The target was a RidA family protein from Enterococcus: MKPFSSYRILGDSVHVSGQLPMNSKGEVDNTLSVYEQVIAELRQIEAVATELSVGKNQIIKTNVFITDLEKLSEVNKAYLDFFPEIRPARSAFGVTSLVGNVAVEIDAIIDLKKVKEES

The starting binder was an antibody Fv: VH: EVQLQESGPGLVQPSQSLSITCTVSGFSLTRYGIHWVRQSPGKGLEWLGVIYGDGRLYYNAAFISRLSISKDNSKSQVFFKMNSLQTNDTAIYFCVRANYWSEAFIYWGQGTLVTVSA VL: DVLMTQTPLSLPVSLGDQASISCRSSQTKAEIFGPFYVEWYLQKPGQSPKLLIYKNKFRASGVPDRFSGSGSGTDFTLKISRVEAADLGVYYCFQNQFRPYTFGGGTKLEIK

Predicted complex (target, then binder):
């Protein structure tokens, strides 16, 4: 039993717990590069959005926790590749360490309210 | 309403260059990327590349040596150029925009047939 | 490159039959980075492809519920529970998860 929810919903806002880079067996994989860890975590957040019937463009905010700020360029590349059209608001923070000795952890806010795609 | 329309030369001789213009309406090129897809008898549907709203470019590696995509945001036009055409480049060429929600290719131009023949 | 292999290439049916089309991806690492998503398109003669299914199982707006998508990992299926004349044409699976984006080779659904 986890001591926290995978996500909680307040109105149309979904507050997603921090993601760690997982392999297909659901195991933390701290051997991935920073780029790969970010992609894995963003795909995990996208999976939450998909199950709630919205897409990754509804991920409106993320916080990035990274143990080595000098690797922020790998985070930026992953974001540009993953969010080619519309990108979330973002804060990035250097931290001493993260669970599982991973390089990056990412949480998110997803907006369930659909907007017109035009304009 | 979202619309895309390709305008191309129809007939091109081998070794020459192909230029196609995609004119869009109902949305801004600063917000949405335009993908290029072709359809040929030999290879079916092939994704060729994309130019995104911020100008970033990604090309299919099979075409990167001879393909160039650019745009004019103010004219709502995207320009596709491919050099050194051969007969197996004969295809219908499409410009395509993804859906905001699903990211699937919902918005296609009508396509323009390009025939490469001596 | 991720190769998308469709079977069968041609699928002759009678109206009212069930039809099933398979798509298999060559990407064995798709599951490392979360779910692998495919899309399904129908192209009728003289028309551009039209979206039927996205993210493996969700029907696009206006697509009848006789169309269903399923699958995960490397194996994906499109089913049509009762084929109508309007369903005839060429079906394509498509992935946009890894560049270059790739289409399957197509499956022609036709009257036998």
């Amino acid at each position: 039993m986890k001591p926290f929810s995978s996500y909680r919903i307040l109105g149309d806002s979904v507050h997603v717990s921090g993601q760690l880079p997982m392999n297909s067996k659901g195991e933390v994989d701290n051997t991935l590069s920073v780029y790969e860890q970010v992609i894995a975590e963003l795909r995990q957040i996208e999976a939450v959005a998909t199950e709630l019937s919205v897409g990754k463009n509804q991920i409106i905010k993320t916080n990035v926790f990274i143990t080595d700020l000098e690797k922020l360029s790998e985070v930026n590349k992953a974001y540009l590749d993953f969010f080619p059209e519309i990108r979330p608001a973002r804060s990035a923070f250097g931290v001493t360490s993260l669970v599982g000795n991973v390089a990056v952890e990412i949480d998110a806010i997803i907006d369930l309210k659909k907007v017109k795609e035009e304009s | 309403e979202v619309q895309l329309q390709e305008s191309g030369p129809g007939l091109v001789q081998p070794s020459q260059s192909l230029s196609i213009t995609c004119t869009v309406s109902g949305f801004s090129l600063t917000r949405y990327g335009i993908h290029w897809v072709r359809q040929s008898p030999g290879k079916g549907l092939e994704w060729l590349g994309v130019i995104y709203g911020d100008g970033r470019l990604y090309y299919n590696a099979a075409f990167i040596s001879r393909l160039s995509i650019s745009k004019d945001n103010s004219k709502s036009q995207v320009f596709f150029k491919m050099n050194s055409l051969q007969t197996n480049d004969t295809a219908i060429y499409f410009c395509v925009r993804a859906n905001y929600w699903s990211e699937a290719f919902i918005y296609w131009g009508q396509g323009t047939l390009v025939t490469v023949s001596a | 490159d991720v190769l998308m292999t469709q079977t069968p290439l041609s699928l002759p049916v009678s109206l009212g039959d069930q039809a099933s089309i398979s798509c298999r991806s060559s990407q064995t690492k798709a599951e490392i980075f979360g779910p692998f998503y495919v899309e399904w398109y129908l192209q009728k003669p003289g028309q551009s492809p039209k979206l039927l299914i996205y993210k493996n199982k969700f029907r696009a707006s206006g697509v009848p519920d006789r169309f269903s998508g399923s699958g995960s990992g490397t194996d994906f299926t499109l089913k049509i529970s009762r084929v109508e004349a309007a369903d005839l044409g060429v079906y394509y699976c498509f992935q946009n998860q890894f560049r270059p984006y790739t289409f399957g080779g197509g499956t022609k659904l036709e009257i036998k």

The site spanned the target's helical face around R43, E46 and T50, the stretches around N57 and E85, and the C-terminal tail from K114 to S119. Antibody residues are marked VH or VL and numbered sequentially along each chain; unmarked residues are the target's. Every structure and change in binding here came from a computer model's assessment of predicted interfaces, and none was measured.

The first candidate was VH R56I, in CDR-H2. The arginine lay against L80 and hydrogen-bonded to the backbone of L80 and P84, though it sat near the like charge of R87. The candidate came out behind the start in the prediction. Isoleucine only grazed R87, and VH Y58 lost its bond to D81. The backbone bonds were probably worth more than relief from repulsion.

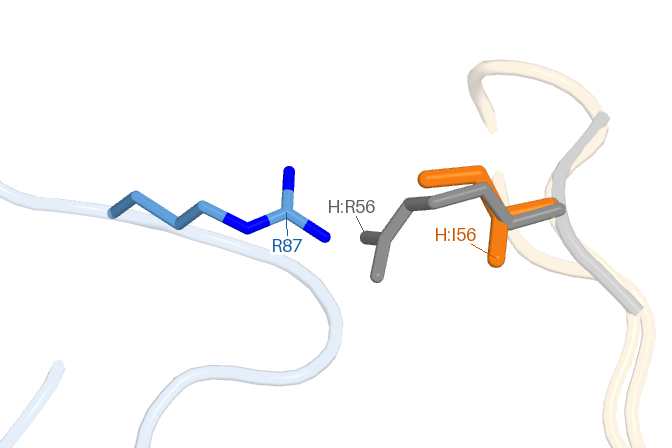
VH R56I near target R87, with the old side chain in gray, the new one in orange and target residues in blue. Here and below, any dashes link polar atoms that lie close in one sampled model; the description keeps to bonds found in a majority of the models.

Next came VH W101L, in CDR-H3, where tryptophan rested on Q58, K114 and V115. The model rated it about level with the start, which was retained. Leucine made only slight contact with G55, Q58 and V115, suggesting that the large ring was dispensable.

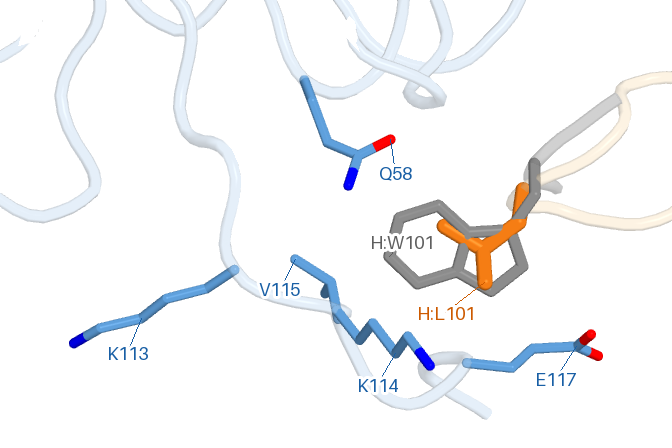
VH W101L beside target Q58, K114 and V115.

VH E103D + VL F36L changed both chains. The CDR-H3 glutamate formed a salt bridge with K56 but lay close to the acidic E46; the CDR-L1 phenylalanine had no stable contact. This pair scored above the start and became the best design so far. Aspartate hydrogen-bonded to N57 instead, leucine brushed R43, and VL Y37 settled against E46. The shorter acid may have fitted better, but neither substitution was tested alone.

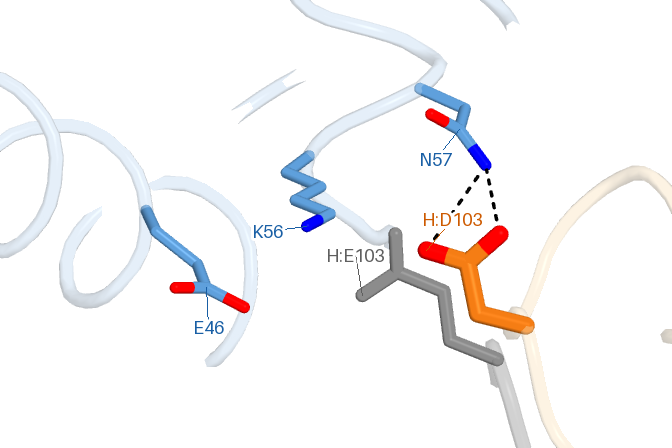
VH E103D among target E46, K56 and N57.

The following candidate was VH G33H + VL F33Q, one substitution in each CDR1. The glycine's backbone bonded to E85. The phenylalanine now lay against M22 and Q44, with backbone bonds to M22 and N23. By the model, the pair was far less likely to bind than the best design so far. Histidine kept the E85 bond and added another, while glutamine shifted to N23 and S24 without the backbone pairing. Losing the aromatic anchor or crowding the glycine's position could each have been responsible.

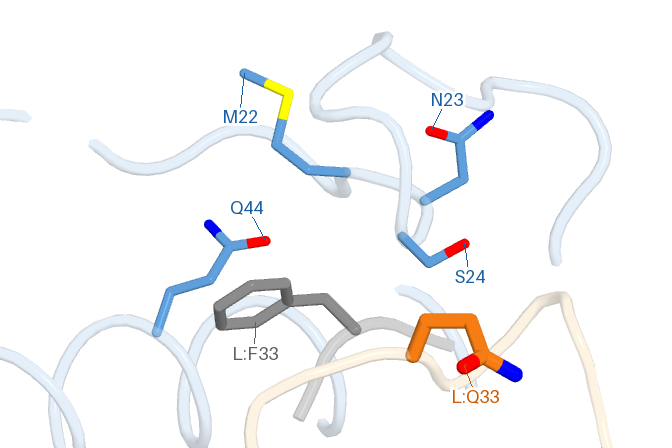
VL F33Q with target M22, N23, S24 and Q44.

VH G33E then altered only that glycine, the backbone partner of E85. It scored below the best design so far. The bond disappeared, and the new carboxylate sat close to that of E85. Repulsion was a likely cause, perhaps along with limited room.

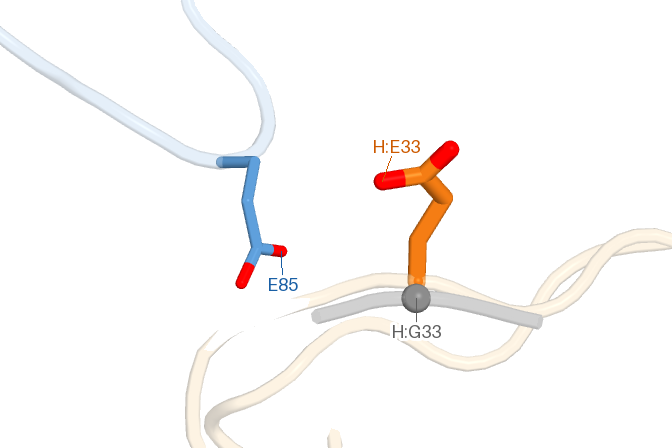
VH G33E next to target E85.

VH W101N returned to the tryptophan lying on Q58, K114 and V115. This candidate came out ahead in the prediction and was carried forward. Asparagine kept contact with K114 and hydrogen-bonded to Q58 and the V115 backbone, while its own backbone paired with G55. Since leucine had made no difference, the gain plausibly came from polar bonding rather than smaller size alone.

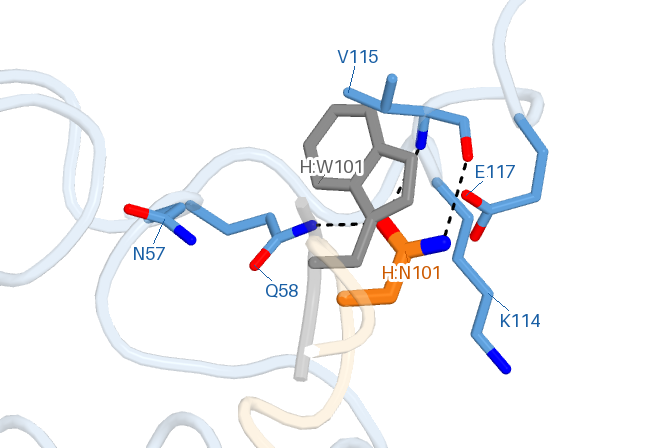
VH W101N with target Q58, K114, V115 and E117.

In VH D54N + VH N99R, the CDR-H2 aspartate had been salt-bridged to R87, and the CDR-H3 asparagine hydrogen-bonded to E117. The model placed the pair below the best design so far. The new asparagine rested on E85, and the arginine touched E117 without forming a salt bridge. Both specific interactions had given way to simple contact, which probably explained the decline.

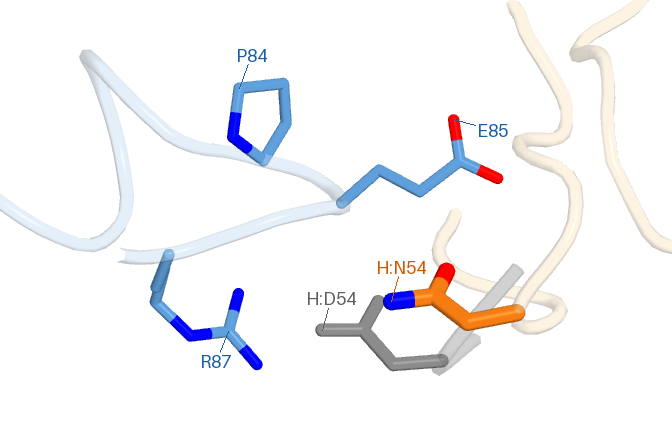
VH D54N near target P84, E85 and R87.

VH G26K + VH G33N replaced two CDR-H1 glycines, the former without a lasting contact and the latter bonded to E85. The candidate fell far behind in the prediction. The model could not place it reliably, so no contacts could explain the drop. Still, histidine, glutamate and asparagine at VH 33 had all appeared in losing candidates, hinting that a side chain fitted poorly there.

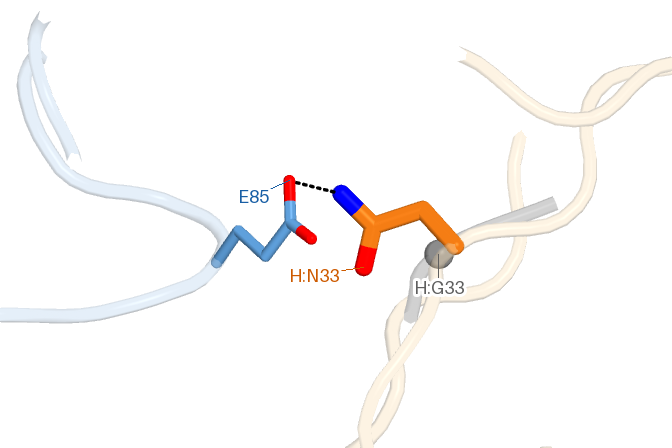
VH G33N and target E85.

Another candidate combined VH G26Y + VH D103T. The glycine was not engaging the target, and in this model the aspartate was notable only for lying near E46. The combination scored below the best design so far. Tyrosine found no partner, threonine just reached K56 and N57, and VH Y58 lost its bonds to L80 and D81. Removing a like charge had not been enough, and the cost could not be assigned to either substitution.

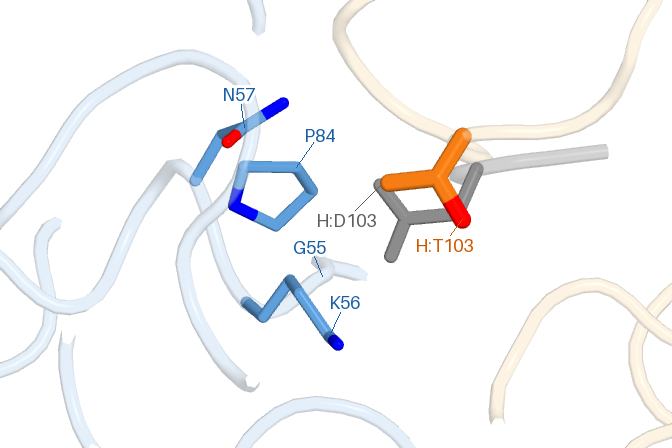
VH D103T near target K56 and N57.

VL F58I, in CDR-L2, replaced a ring that lightly touched T50 and S53. The model judged it less likely to bind than the best design so far. Isoleucine retained only a glancing contact with T50, and across the interface VH R56 and VH Y58 lost hydrogen bonds. The ring may have helped seat the antibody, though its own contacts explained little.

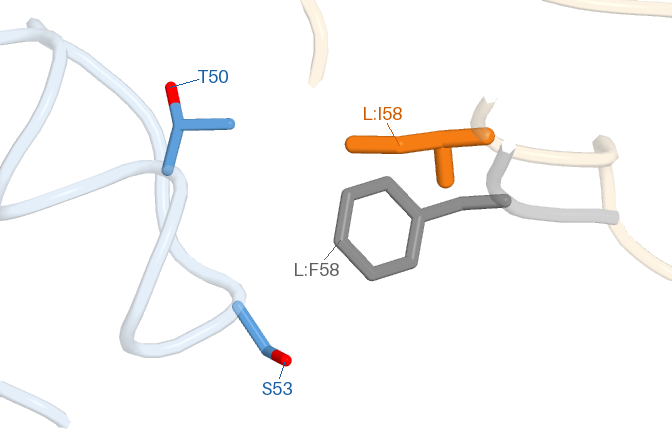
VL F58I beside target T50 and S53.

VH N99L + VL Q97W put hydrophobic residues in both CDR3 loops. The asparagine had bonded to E117, while the glutamine skimmed R43 and E46. The pair scored far below the best design so far. Leucine lay against E117, tryptophan covered I39 and R43, and CDR-H2 bonds to L80 and D81 vanished. As with arginine at VH 99, losing the E117 bond may have hurt; the bulky tryptophan may also have shifted the pose.

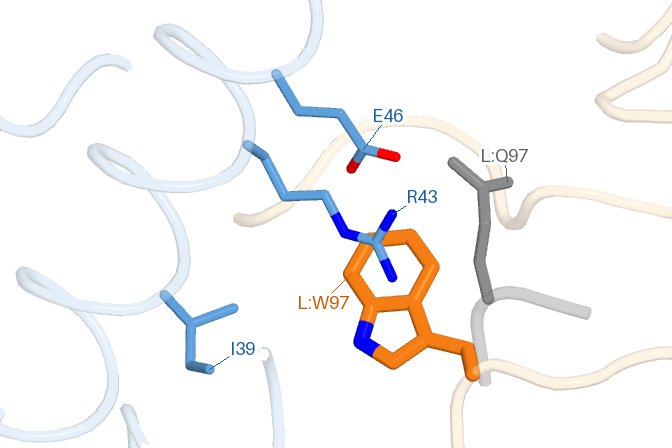
VL Q97W with target I39, R43 and E46.

VH Y52Q + VH R97A removed a CDR-H2 ring resting on P84 and a CDR-H3 salt bridge to E117. In the prediction, this candidate came out far behind. Glutamine scarcely met P84 and E85, and alanine had no consistent contact. A new salt bridge from VH D103 to K56 apparently could not offset those losses.

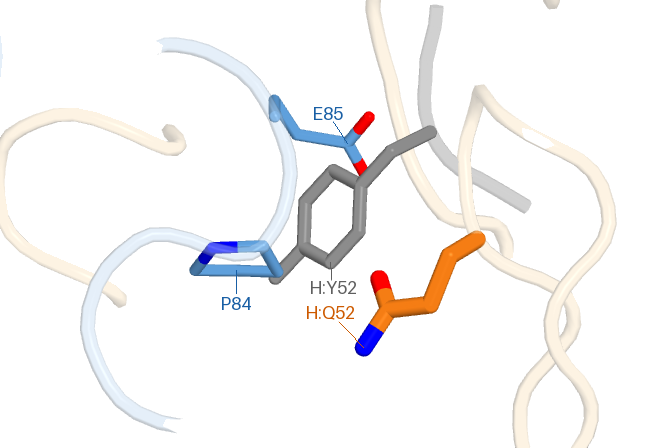
VH Y52Q near target P84 and E85.

VH Y100L changed a CDR-H3 tyrosine that contacted N57, E85, I86 and V115 and bonded to N57 through its backbone. By the model it was more likely to bind, and it became the best design so far. Leucine kept that bond, added a backbone bond to E117, and nestled against E85, V115 and E117. VH V2 and VH R31 gained tail contacts, although VH N101 lost its bonds to G55 and Q58. The smaller side chain may have let the tail sit closer.

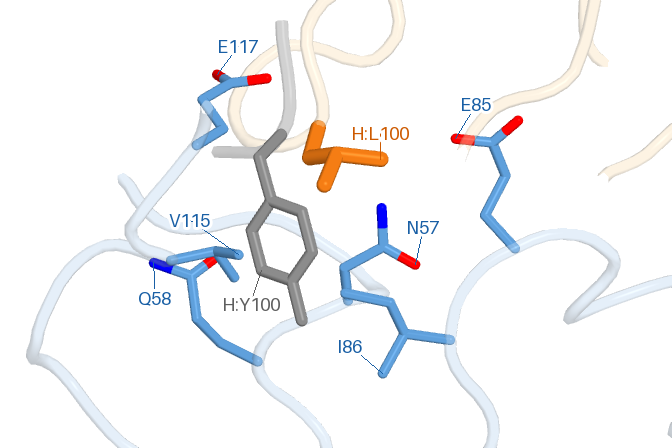
VH Y100L among target N57, E85, I86, V115 and E117.

VH G26S + VL F98Y involved a glycine just touching E118 and a CDR-L3 phenylalanine lying on R43. The pair scored about the same as the best design so far and was not adopted. Serine brushed E118 and S119, and tyrosine touched R43 only lightly. Neither hydroxyl formed a bond to the target, consistent with the flat result.

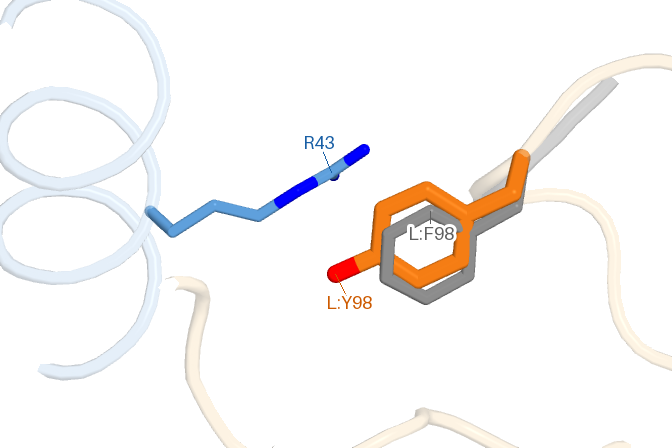
VL F98Y beside target R43.

The overall best design carried VH Y100L + VH W101N + VH E103D + VL F36L, and it scored far above the start, with a confidently predicted interface.

Its sequence was: VH: EVQLQESGPGLVQPSQSLSITCTVSGFSLTRYGIHWVRQSPGKGLEWLGVIYGDGRLYYNAAFISRLSISKDNSKSQVFFKMNSLQTNDTAIYFCVRANLNSDAFIYWGQGTLVTVSA VL: DVLMTQTPLSLPVSLGDQASISCRSSQTKAEIFGPLYVEWYLQKPGQSPKLLIYKNKFRASGVPDRFSGSGSGTDFTLKISRVEAADLGVYYCFQNQFRPYTFGGGTKLEIK

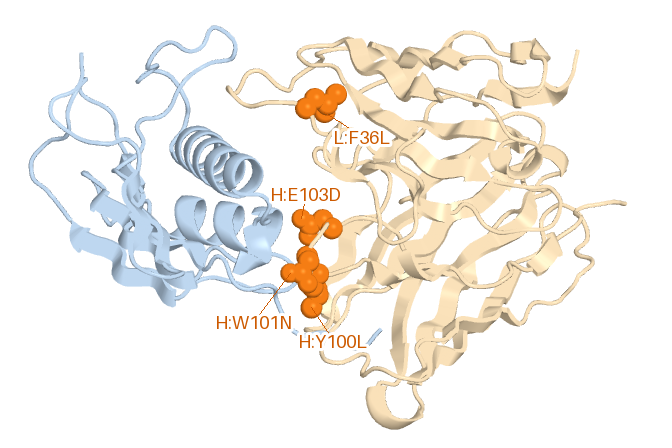
The final complex, with the target in pale blue, the binder in pale orange and side chains that differ from the start as orange spheres.

For this target, the predictions favored compact CDR-H3 residues along the tail: leucine at VH 100 and a small hydrogen-bonding amide at VH 101, the two gains traced to single substitutions. Paired changes supported, less directly, aspartate at VH 103 by N57, and VH R97 and VH N99 as partners for E117.

Around L80 to R87, the model preferred arginine at VH 56, glycine at VH 33 and, again on paired evidence, the ring of VH Y52 and the acid of VH D54. On the other side of the site, it favored keeping VL F58 by S53 and probably VL F33 against M22 and Q44, while VL K55 paired with E46. What it disfavored was a side chain at VH 33, an acid facing E85, and, in most cases, giving up a hydrogen bond or salt bridge for mere contact.